# Shaping a minibinder against an RNA-binding protein

The starting design is a 63-residue minibinder that lays its first helix across the target, an RNA-binding protein or possibly one domain of it, with loop residues touching down alongside.

Target sequence: MADAFADQSTTAPAGAATRARDTDDPARLDQLLALPKAHLVVDGYNVTKRGFGEMSLEQQRKRLITGLGGIAAQTGDEVTVVFDGAERMHGLPPTPRGVRVLFSRKGETADELIRRLVRAEPAGRPVVVVSSDREVADGVRRHGAYPLGADSLLRRLARS

Starting design: MSKDEIARDILLILLEQLYDMGMSPEEIREAMKDHGPQFKDRLDFEEVFEEFLRIIREEEEAQ

Structure prediction before any mutation:
Amino acid sequence: MADAFADQSTTAPAGAATRARDTDDPARLDQLLALPKAHLVVDGYNVTKRGFGEMSLEQQRKRLITGLGGIAAQTGDEVTVVFDGAERMHGLPPTPRGVRVLFSRKGETADELIRRLVRAEPAGRPVVVVSSDREVADGVRRHGAYPLGADSLLRRLARS
Amino acid sequence: MSKDEIARDILLILLEQLYDMGMSPEEIREAMKDHGPQFKDRLDFEEVFEEFLRIIREEEEAQ
């Protein structure tokens, strides 16, 4: 029980300390993004529907892309965000420096495109994939990426 | 499919996406010059860009 005893000074949420998942912790995101040559890959609508779900899809994209521009500027990391639905490309705002926006095409889902991105990475490169979809997370972990939940990014963006 | 072949396909997707959004090939080249150094370090960008030009030219001639 090293984990429980190591941080049990916060006992009212001792369960909270054990329920606080590394995958939803924005500090874990920051730690991974500090690794050399890290690549942040974001499951676009998975994140925005969780954090900005009452906005139109166009506004959701704009809000996330703007926030990712800040992260790219602060970290110098490569940032890619993937959305489903190529037919919605019209009206996309100019992309910030350091942020790549990809839409999946007919015959491929955003999940599949994310997996291809991860598979294309050189061995040993830190690749952080943000999605709360468990099939995406399990898939990218099998290819050596670091899956994090959508709340890790949403909380990080809220602190900026 | 090799890692380089996958990366090449992804770059082509990005280039075609920008074209579909209304950017000219010249605008795309300038944009990728500033925002794609990792592709140039990993791939022969000019080879991929020429393939992209062939693809869009063929699509325009078929229409």

Along that helix, binder Lys3 and Ile6 meet the target around Ala120, while Ile10 and Leu14 rest on target Leu117 and Leu102, respectively. Binder Gln17 hydrogen-bonds to a target strand, Asp20 pairs with target Arg105, and Met21 lies against target Leu92. The binder's loop residues His35 and Arg42 hydrogen-bond to target Arg100 and Ala120, respectively.

Every structure and every effect on binding described here comes from computation rather than experiment. Each trial mutates the reference, meaning the best binder design so far.

## Trial 1: Asp20Met

Is predicted binding preserved, improved, or reduced following Asp20Met? Preserved.

On the first helix, Asp20 forms a salt bridge with target Arg105. Methionine gives that up for nonpolar contact with target Met89, and binder Lys3 loses its hydrogen bond to the backbone of target Arg119. The gain and the losses may roughly cancel. The starting design remains the reference.

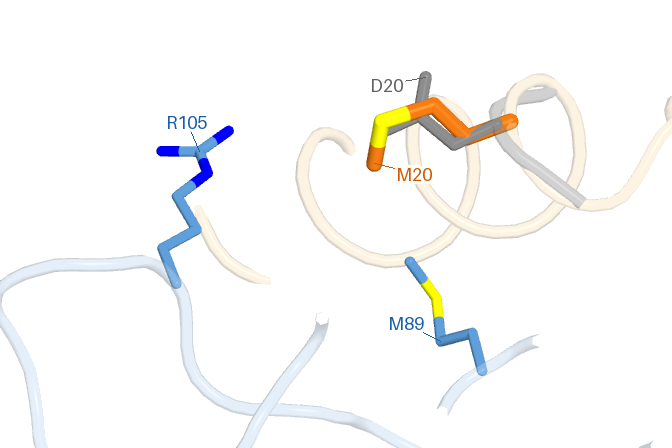
Asp20Met, with the old side chain in gray, the new one in orange, and target Met89 and Arg105 in blue. The close-ups each come from a single predicted structure, whose polar contacts are dashed; only those that persist from model to model count as bonds in the text.

## Trial 2: Gln17Glu

How is the Gln17Glu variant predicted to fare against the target, compared with the reference? It fares far worse.

Gln17 hydrogen-bonds to the backbone of target Val101 and Phe103. Glutamate has nearly the same shape, but it is charged and cannot donate a hydrogen bond, which probably spoils the match with that strand. The variant cannot be placed reliably on the target and is dropped.

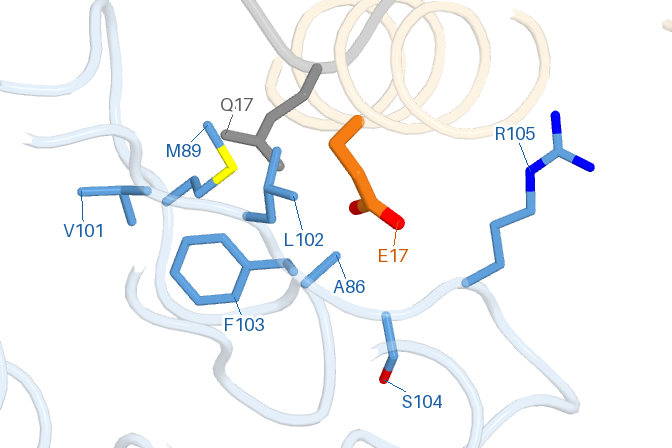
Gln17Glu beside target Met89, Val101, Leu102 and Phe103.

## Trial 3: Ile10Glu

What is the computed consequence of Ile10Glu for binding? Decline, and a steep one.

Ile10 sits midway along the first helix, against target Leu117. With glutamate, no dependable binding arrangement emerges. A likely reason is the cost of stripping water from a charged group to press it against a nonpolar surface. Isoleucine stays.

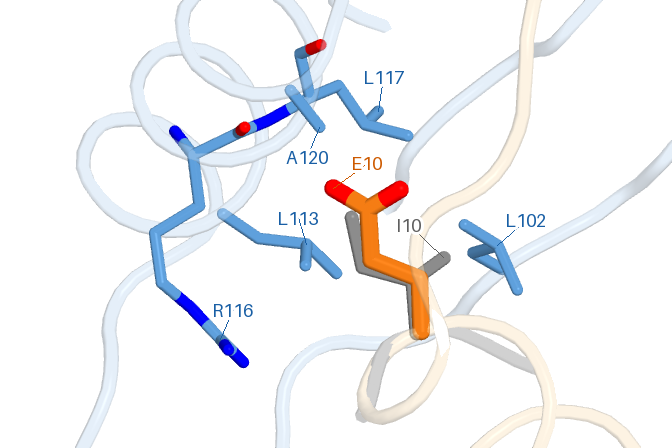
Ile10Glu, overlaid on the earlier design's pose, near target Leu102, Leu113 and Leu117.

## Trial 4: Gly36Gln

Is Gly36Gln a help, a hindrance, or neither for modelled binding? Neither, really.

This loop glycine only grazes target Arg100, and glutamine finds no lasting partner. Neighbouring binder His35 loses its backbone hydrogen bond to target Arg100, apparently at little cost. The reference is unchanged.

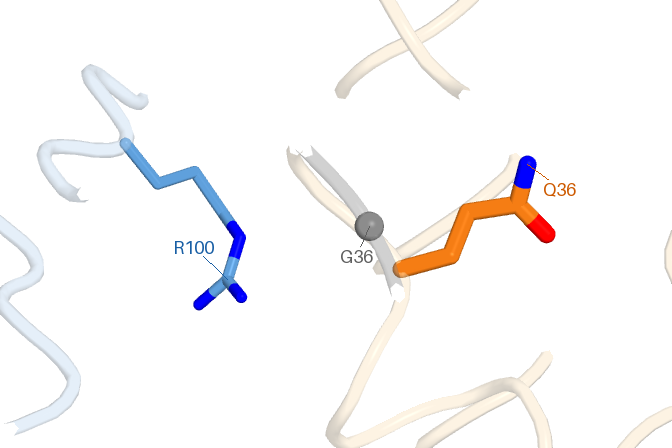
Gly36Gln next to target Arg100.

## Trial 5: Ile13Gln

Does Ile13Gln preserve, improve, or reduce predicted binding? It improves it.

From the first helix, Ile13 merely brushes target Phe103, Arg105 and Arg116. Glutamine hydrogen-bonds to the Phe103 backbone and to Arg116, and lies along Arg105. Binder Asp9 also gains a salt bridge with target Arg105, and binder Ile10 gains contact with target Arg116. An amide seems to suit this polar patch because it offers hydrogen bonds that a hydrocarbon cannot. This variant becomes the reference.

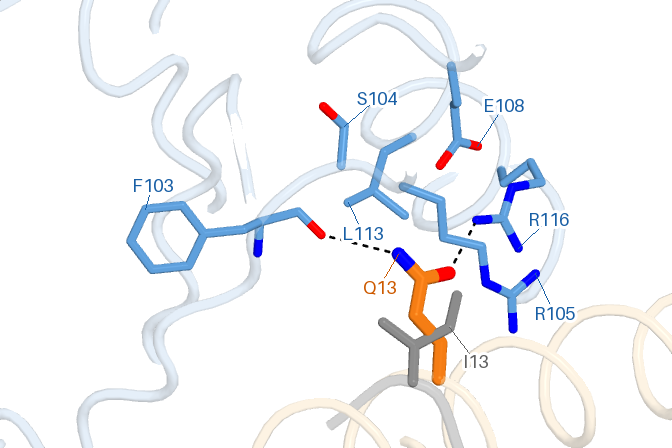
Ile13Gln among target Phe103, Arg105, Glu108 and Arg116.

## Trial 6: Leu14Met

Compared with the reference, how does Leu14Met fare in the predictions? It fares worse.

At this helix position, both side chains rest on target Arg100 and Leu102. The difference appears a turn away, where binder Gln17 gains contact with target Phe103 but loses its hydrogen bond to the backbone of target Val101. The longer, more flexible methionine may disturb that pairing. Leucine is kept.

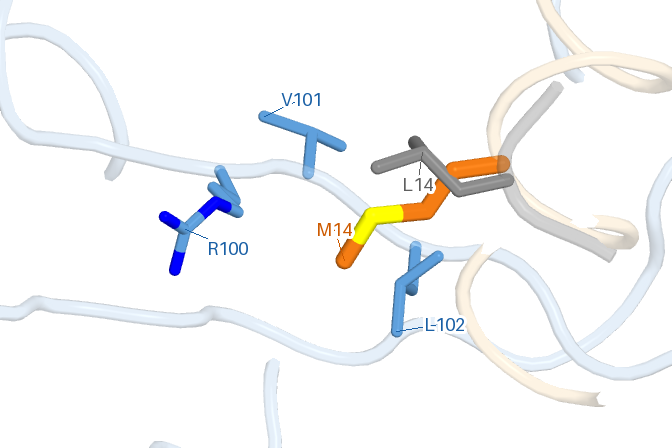
Leu14Met alongside target Arg100, Val101 and Leu102.

## Trial 7: Glu16Asp

What, briefly, is the expected effect of Glu16Asp on binding? A large decline.

Glu16, on the first helix, hardly reaches target Arg105, yet shortening it leaves the variant without a trustworthy position on the target. The contacts do not explain this. Aspartate's weaker tendency to form helices is one possible contributor. The mutation is discarded.

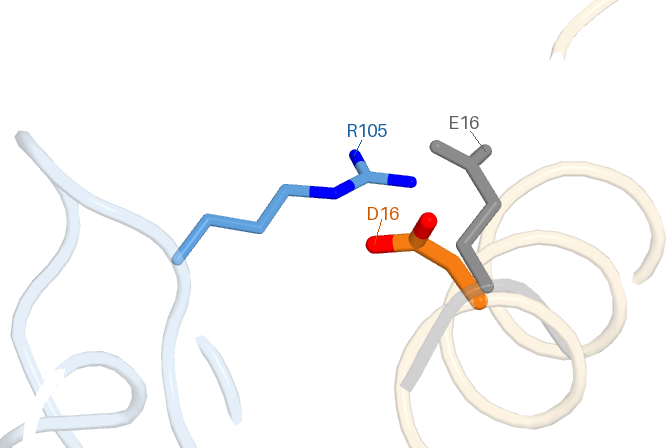
Glu16Asp, superimposed on the earlier design's pose, with target Arg105.

## Trial 8: Met21Trp

What is the verdict on Met21Trp for predicted binding: a help, a hindrance, or neither? A hindrance.

Met21, toward the far end of the first helix, nestles against Met89 and Leu92 in a target loop. Tryptophan keeps these partners and adds target Phe103, so the contacts alone do not account for the decline. Its rigid ring may fit less comfortably than a pliable chain. Methionine stays.

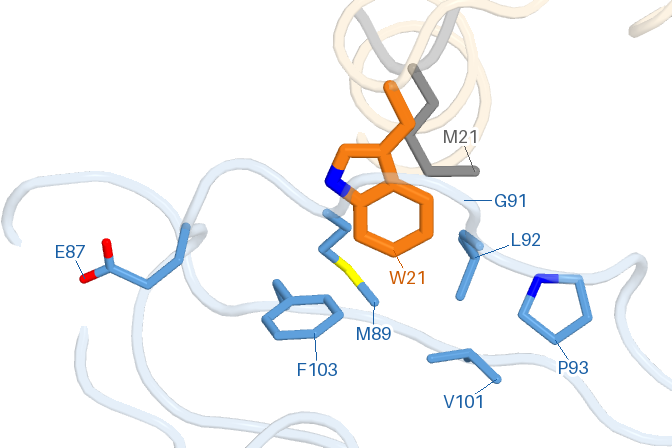
Met21Trp near target Met89, Leu92 and Phe103.

## Trial 9: Gln17Phe

Is computed binding preserved, improved, or reduced after Gln17Phe? Greatly reduced.

In the reference, Gln17 touches target Met89 and hydrogen-bonds to the backbone of target Val101 and Phe103. A phenyl ring cannot make those bonds, and no credible complex emerges. Together with Gln17Glu, this suggests that the amide itself matters. Glutamine is retained.

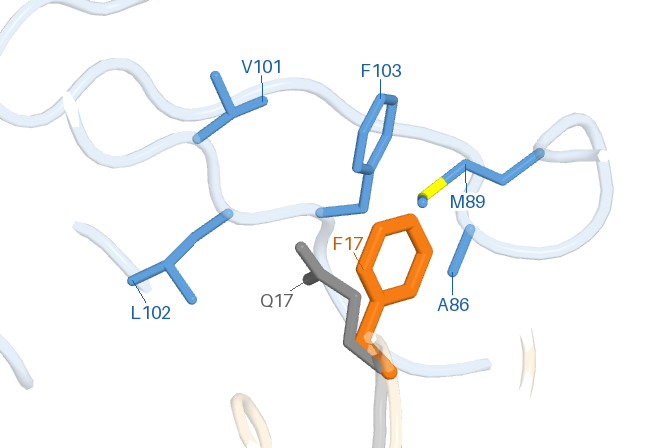
Gln17Phe, laid over the earlier design's pose, beside target Met89, Val101 and Phe103.

## Trial 10: Glu16Tyr

How is Glu16Tyr expected to fare against the target, relative to the reference? It fares much worse.

Glu16 has only a glancing contact with target Arg105, but tyrosine, like aspartate, leaves the binder's placement uncertain. The contacts again offer no explanation. Glutamate may supply a combination of reach, charge and helix preference that neither replacement matches, and it stays.

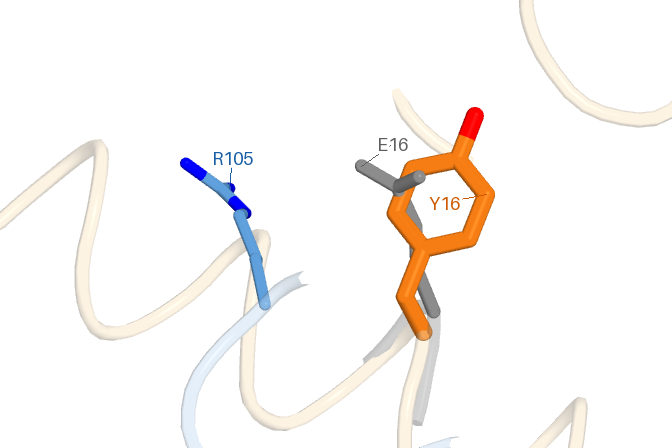
Glu16Tyr, overlaid on the earlier design's pose, near target Arg105.

## Trial 11: Gln38Phe

What does Gln38Phe bring to modelled binding? Improvement, and a large one.

In the binder's loop, Gln38 hydrogen-bonds to target Arg100 and Glu121. Phenylalanine instead settles against target His39, Leu117, Ala120 and Glu121, while its backbone hydrogen-bonds to target Glu78. Elsewhere, binder Ile10 reaches target Leu113 and binder Gln13 gains a hydrogen bond to target Glu108, though binder Pro37 parts from target Arg125.

Burying a ring between the target's strand and helix plausibly pays more than polar bonds that compete with water. This variant, which also carries Gln13, becomes the reference.

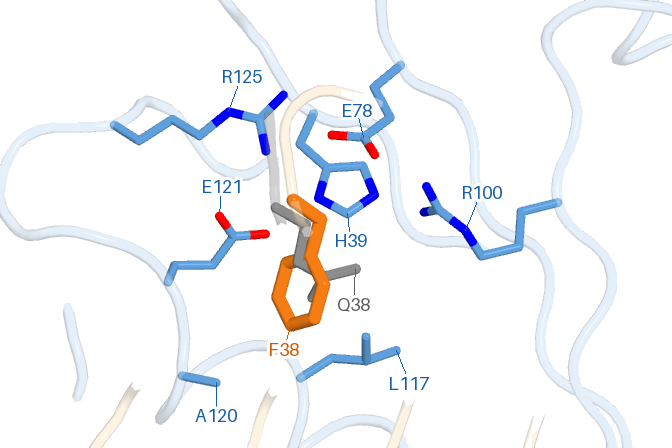
Gln38Phe among target His39, Glu78, Arg100, Leu117, Ala120 and Glu121.

## Trial 12: Phe39Ile

Is Phe39Ile predicted to help binding, hinder it, or do neither? It hinders it.

The binder's loop residue Phe39 lies against target Arg100, which isoleucine scarcely reaches. A flat ring probably suits arginine better than a short, branched chain does.

Binder Asp34 gains a salt bridge with target Arg97, and binder Pro37 regains target Arg125. However, binder Ile10 loses target Leu113, and binder Gln13 and His35 lose their hydrogen bonds to target Glu108 and Arg100, respectively. Phenylalanine stays.

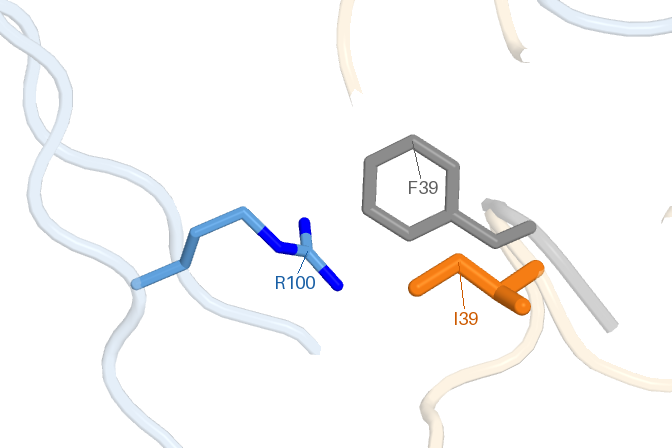
Phe39Ile beside target Arg100.

## Trial 13: Ala7Gln

Does Ala7Gln leave expected binding preserved, improved, or reduced? Sharply reduced.

Ala7, on the first helix, just skims target Ala120. Glutamine presses against that residue and hydrogen-bonds to its backbone. Binder Phe38 adds packing against target Glu78 and Arg100, and binder Asp34 pairs with target Arg97.

Yet binder Ile10, Gln13 and His35 suffer the same losses as in trial 12. The larger side chain may shift the binder's seating, although the contacts do not explain so large a drop. Alanine is kept.

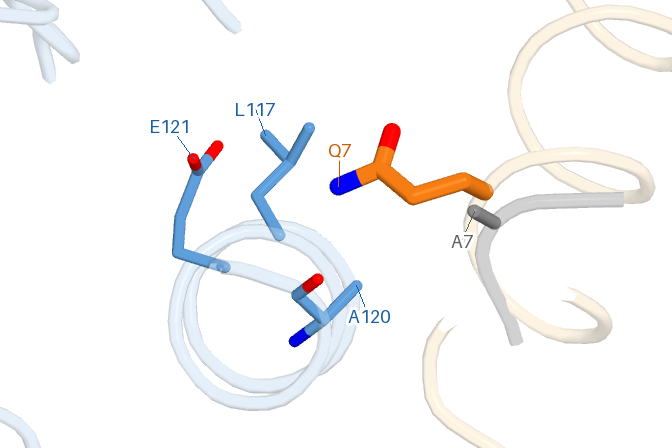
Ala7Gln with target Leu117, Ala120 and Glu121.

## Trial 14: Asp9Leu

Set beside the reference, how does Asp9Leu fare in computed binding? It fares far worse.

From the first helix, Asp9 forms salt bridges with target Arg105 and Arg116. Leucine has no charge to offer them, and the variant finds no convincing fit. The acid probably helps hold the helix against this positive patch. The mutation is not carried forward.

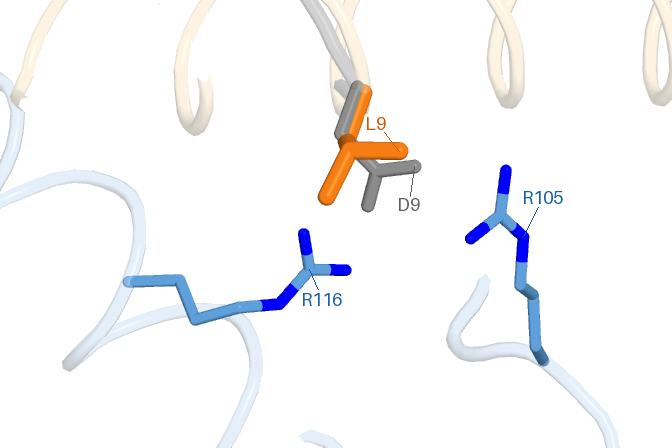
Asp9Leu, superimposed on the earlier design's pose, near target Arg105 and Arg116.

## Trial 15: Lys3Arg

What consequence is predicted for binding with Lys3Arg? Essentially none.

Near the start of the first helix, Lys3 touches target Ala120 and hydrogen-bonds to the backbone of target Arg119 and Glu121. Arginine keeps all but the Arg119 bond, so either long, positive side chain appears to serve. The reference keeps lysine.

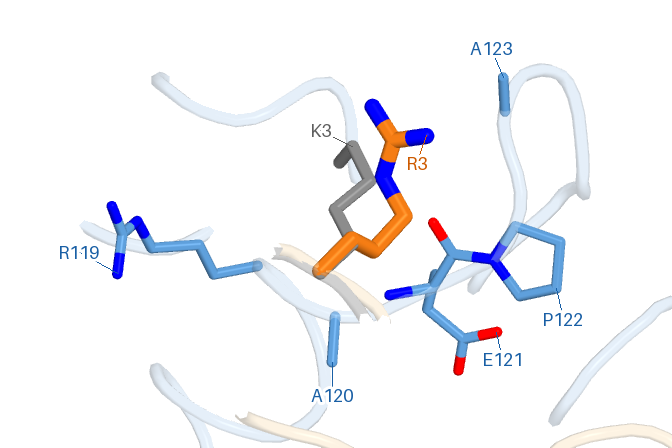
Lys3Arg beside target Arg119, Ala120 and Glu121.

## Trial 16: Asp20Arg

For modelled binding, is Asp20Arg a help, a hindrance, or neither? Neither.

In the current reference, Asp20 has no persistent target contact, and arginine only brushes target Met89. Since both methionine and a reversed charge are tolerated, this position seems to contribute little. Aspartate remains.

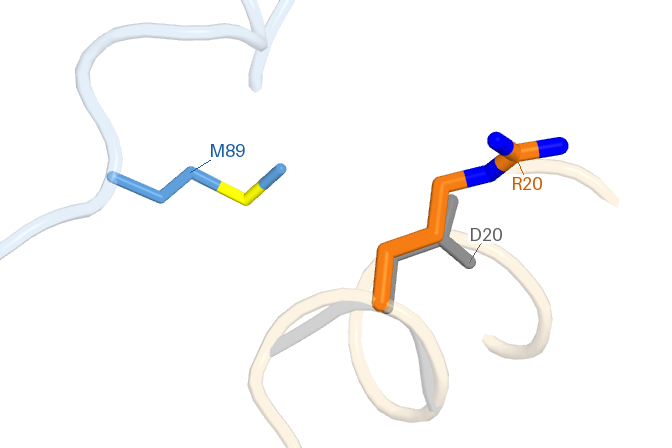
Asp20Arg near target Met89.

## Trial 17: His35Met

Is predicted binding preserved, improved, or reduced following His35Met? Preserved.

The backbone of the binder's loop residue His35 hydrogen-bonds to target Arg100, whereas methionine makes no consistent contact. Gly36Gln also removes that bond with little effect, which suggests it is dispensable. The reference stands.

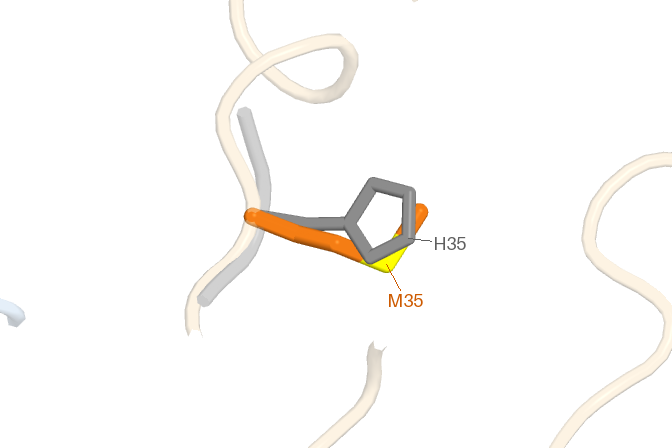
His35Met, with no target residue close enough to be drawn.

## The resulting design

The best design overall carries Ile13Gln and Gln38Phe. It is predicted to bind far better than the starting design, and its interface is modelled with confidence.

Final sequence: MSKDEIARDILLQLLEQLYDMGMSPEEIREAMKDHGPFFKDRLDFEEVFEEFLRIIREEEEAQ

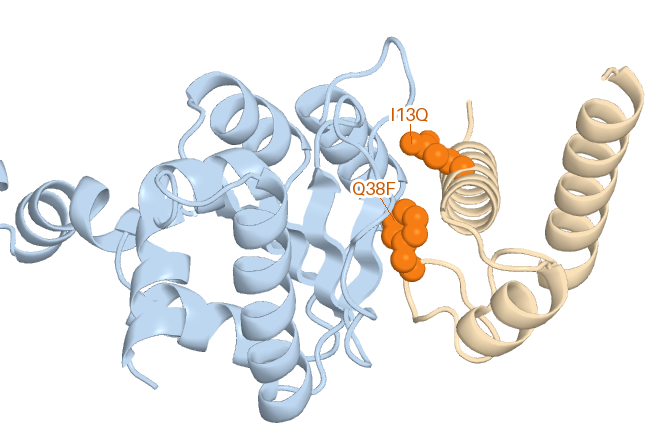
The whole final complex, with the target in pale blue, the binder in pale orange, and the Ile13Gln and Gln38Phe side chains as orange spheres.

## What this target wants from a binder

The predictions favor a helix with well-placed polar groups. Binder Gln17 offers an amide to the backbone of target Val101 and Phe103, binder Gln13 links that strand to target Glu108 and Arg116, and binder Asp9 supplies a negative charge for target Arg105 and Arg116. Lysine or arginine at binder position 3 reaches the backbone of target Glu121.

They also favor nonpolar side chains of the right shape: binder Ile10 against target Leu113 and Leu117, Leu14 against target Leu102, and Met21 against target Met89 and Leu92. In the binder's loop they prefer aromatic rings, with Phe38 among target His39, Leu117 and Ala120, and Phe39 against target Arg100.

Within the binder, positions 20, 35 and 36 tolerate the mutations tried. The predictions argue against putting an acid at position 10, removing the acid at 9 or the amide at 17, and adding bulk at 7 or 21, even when that bulk creates new contacts. They also disfavor aspartate or tyrosine in place of Glu16, despite its slight contact with the target.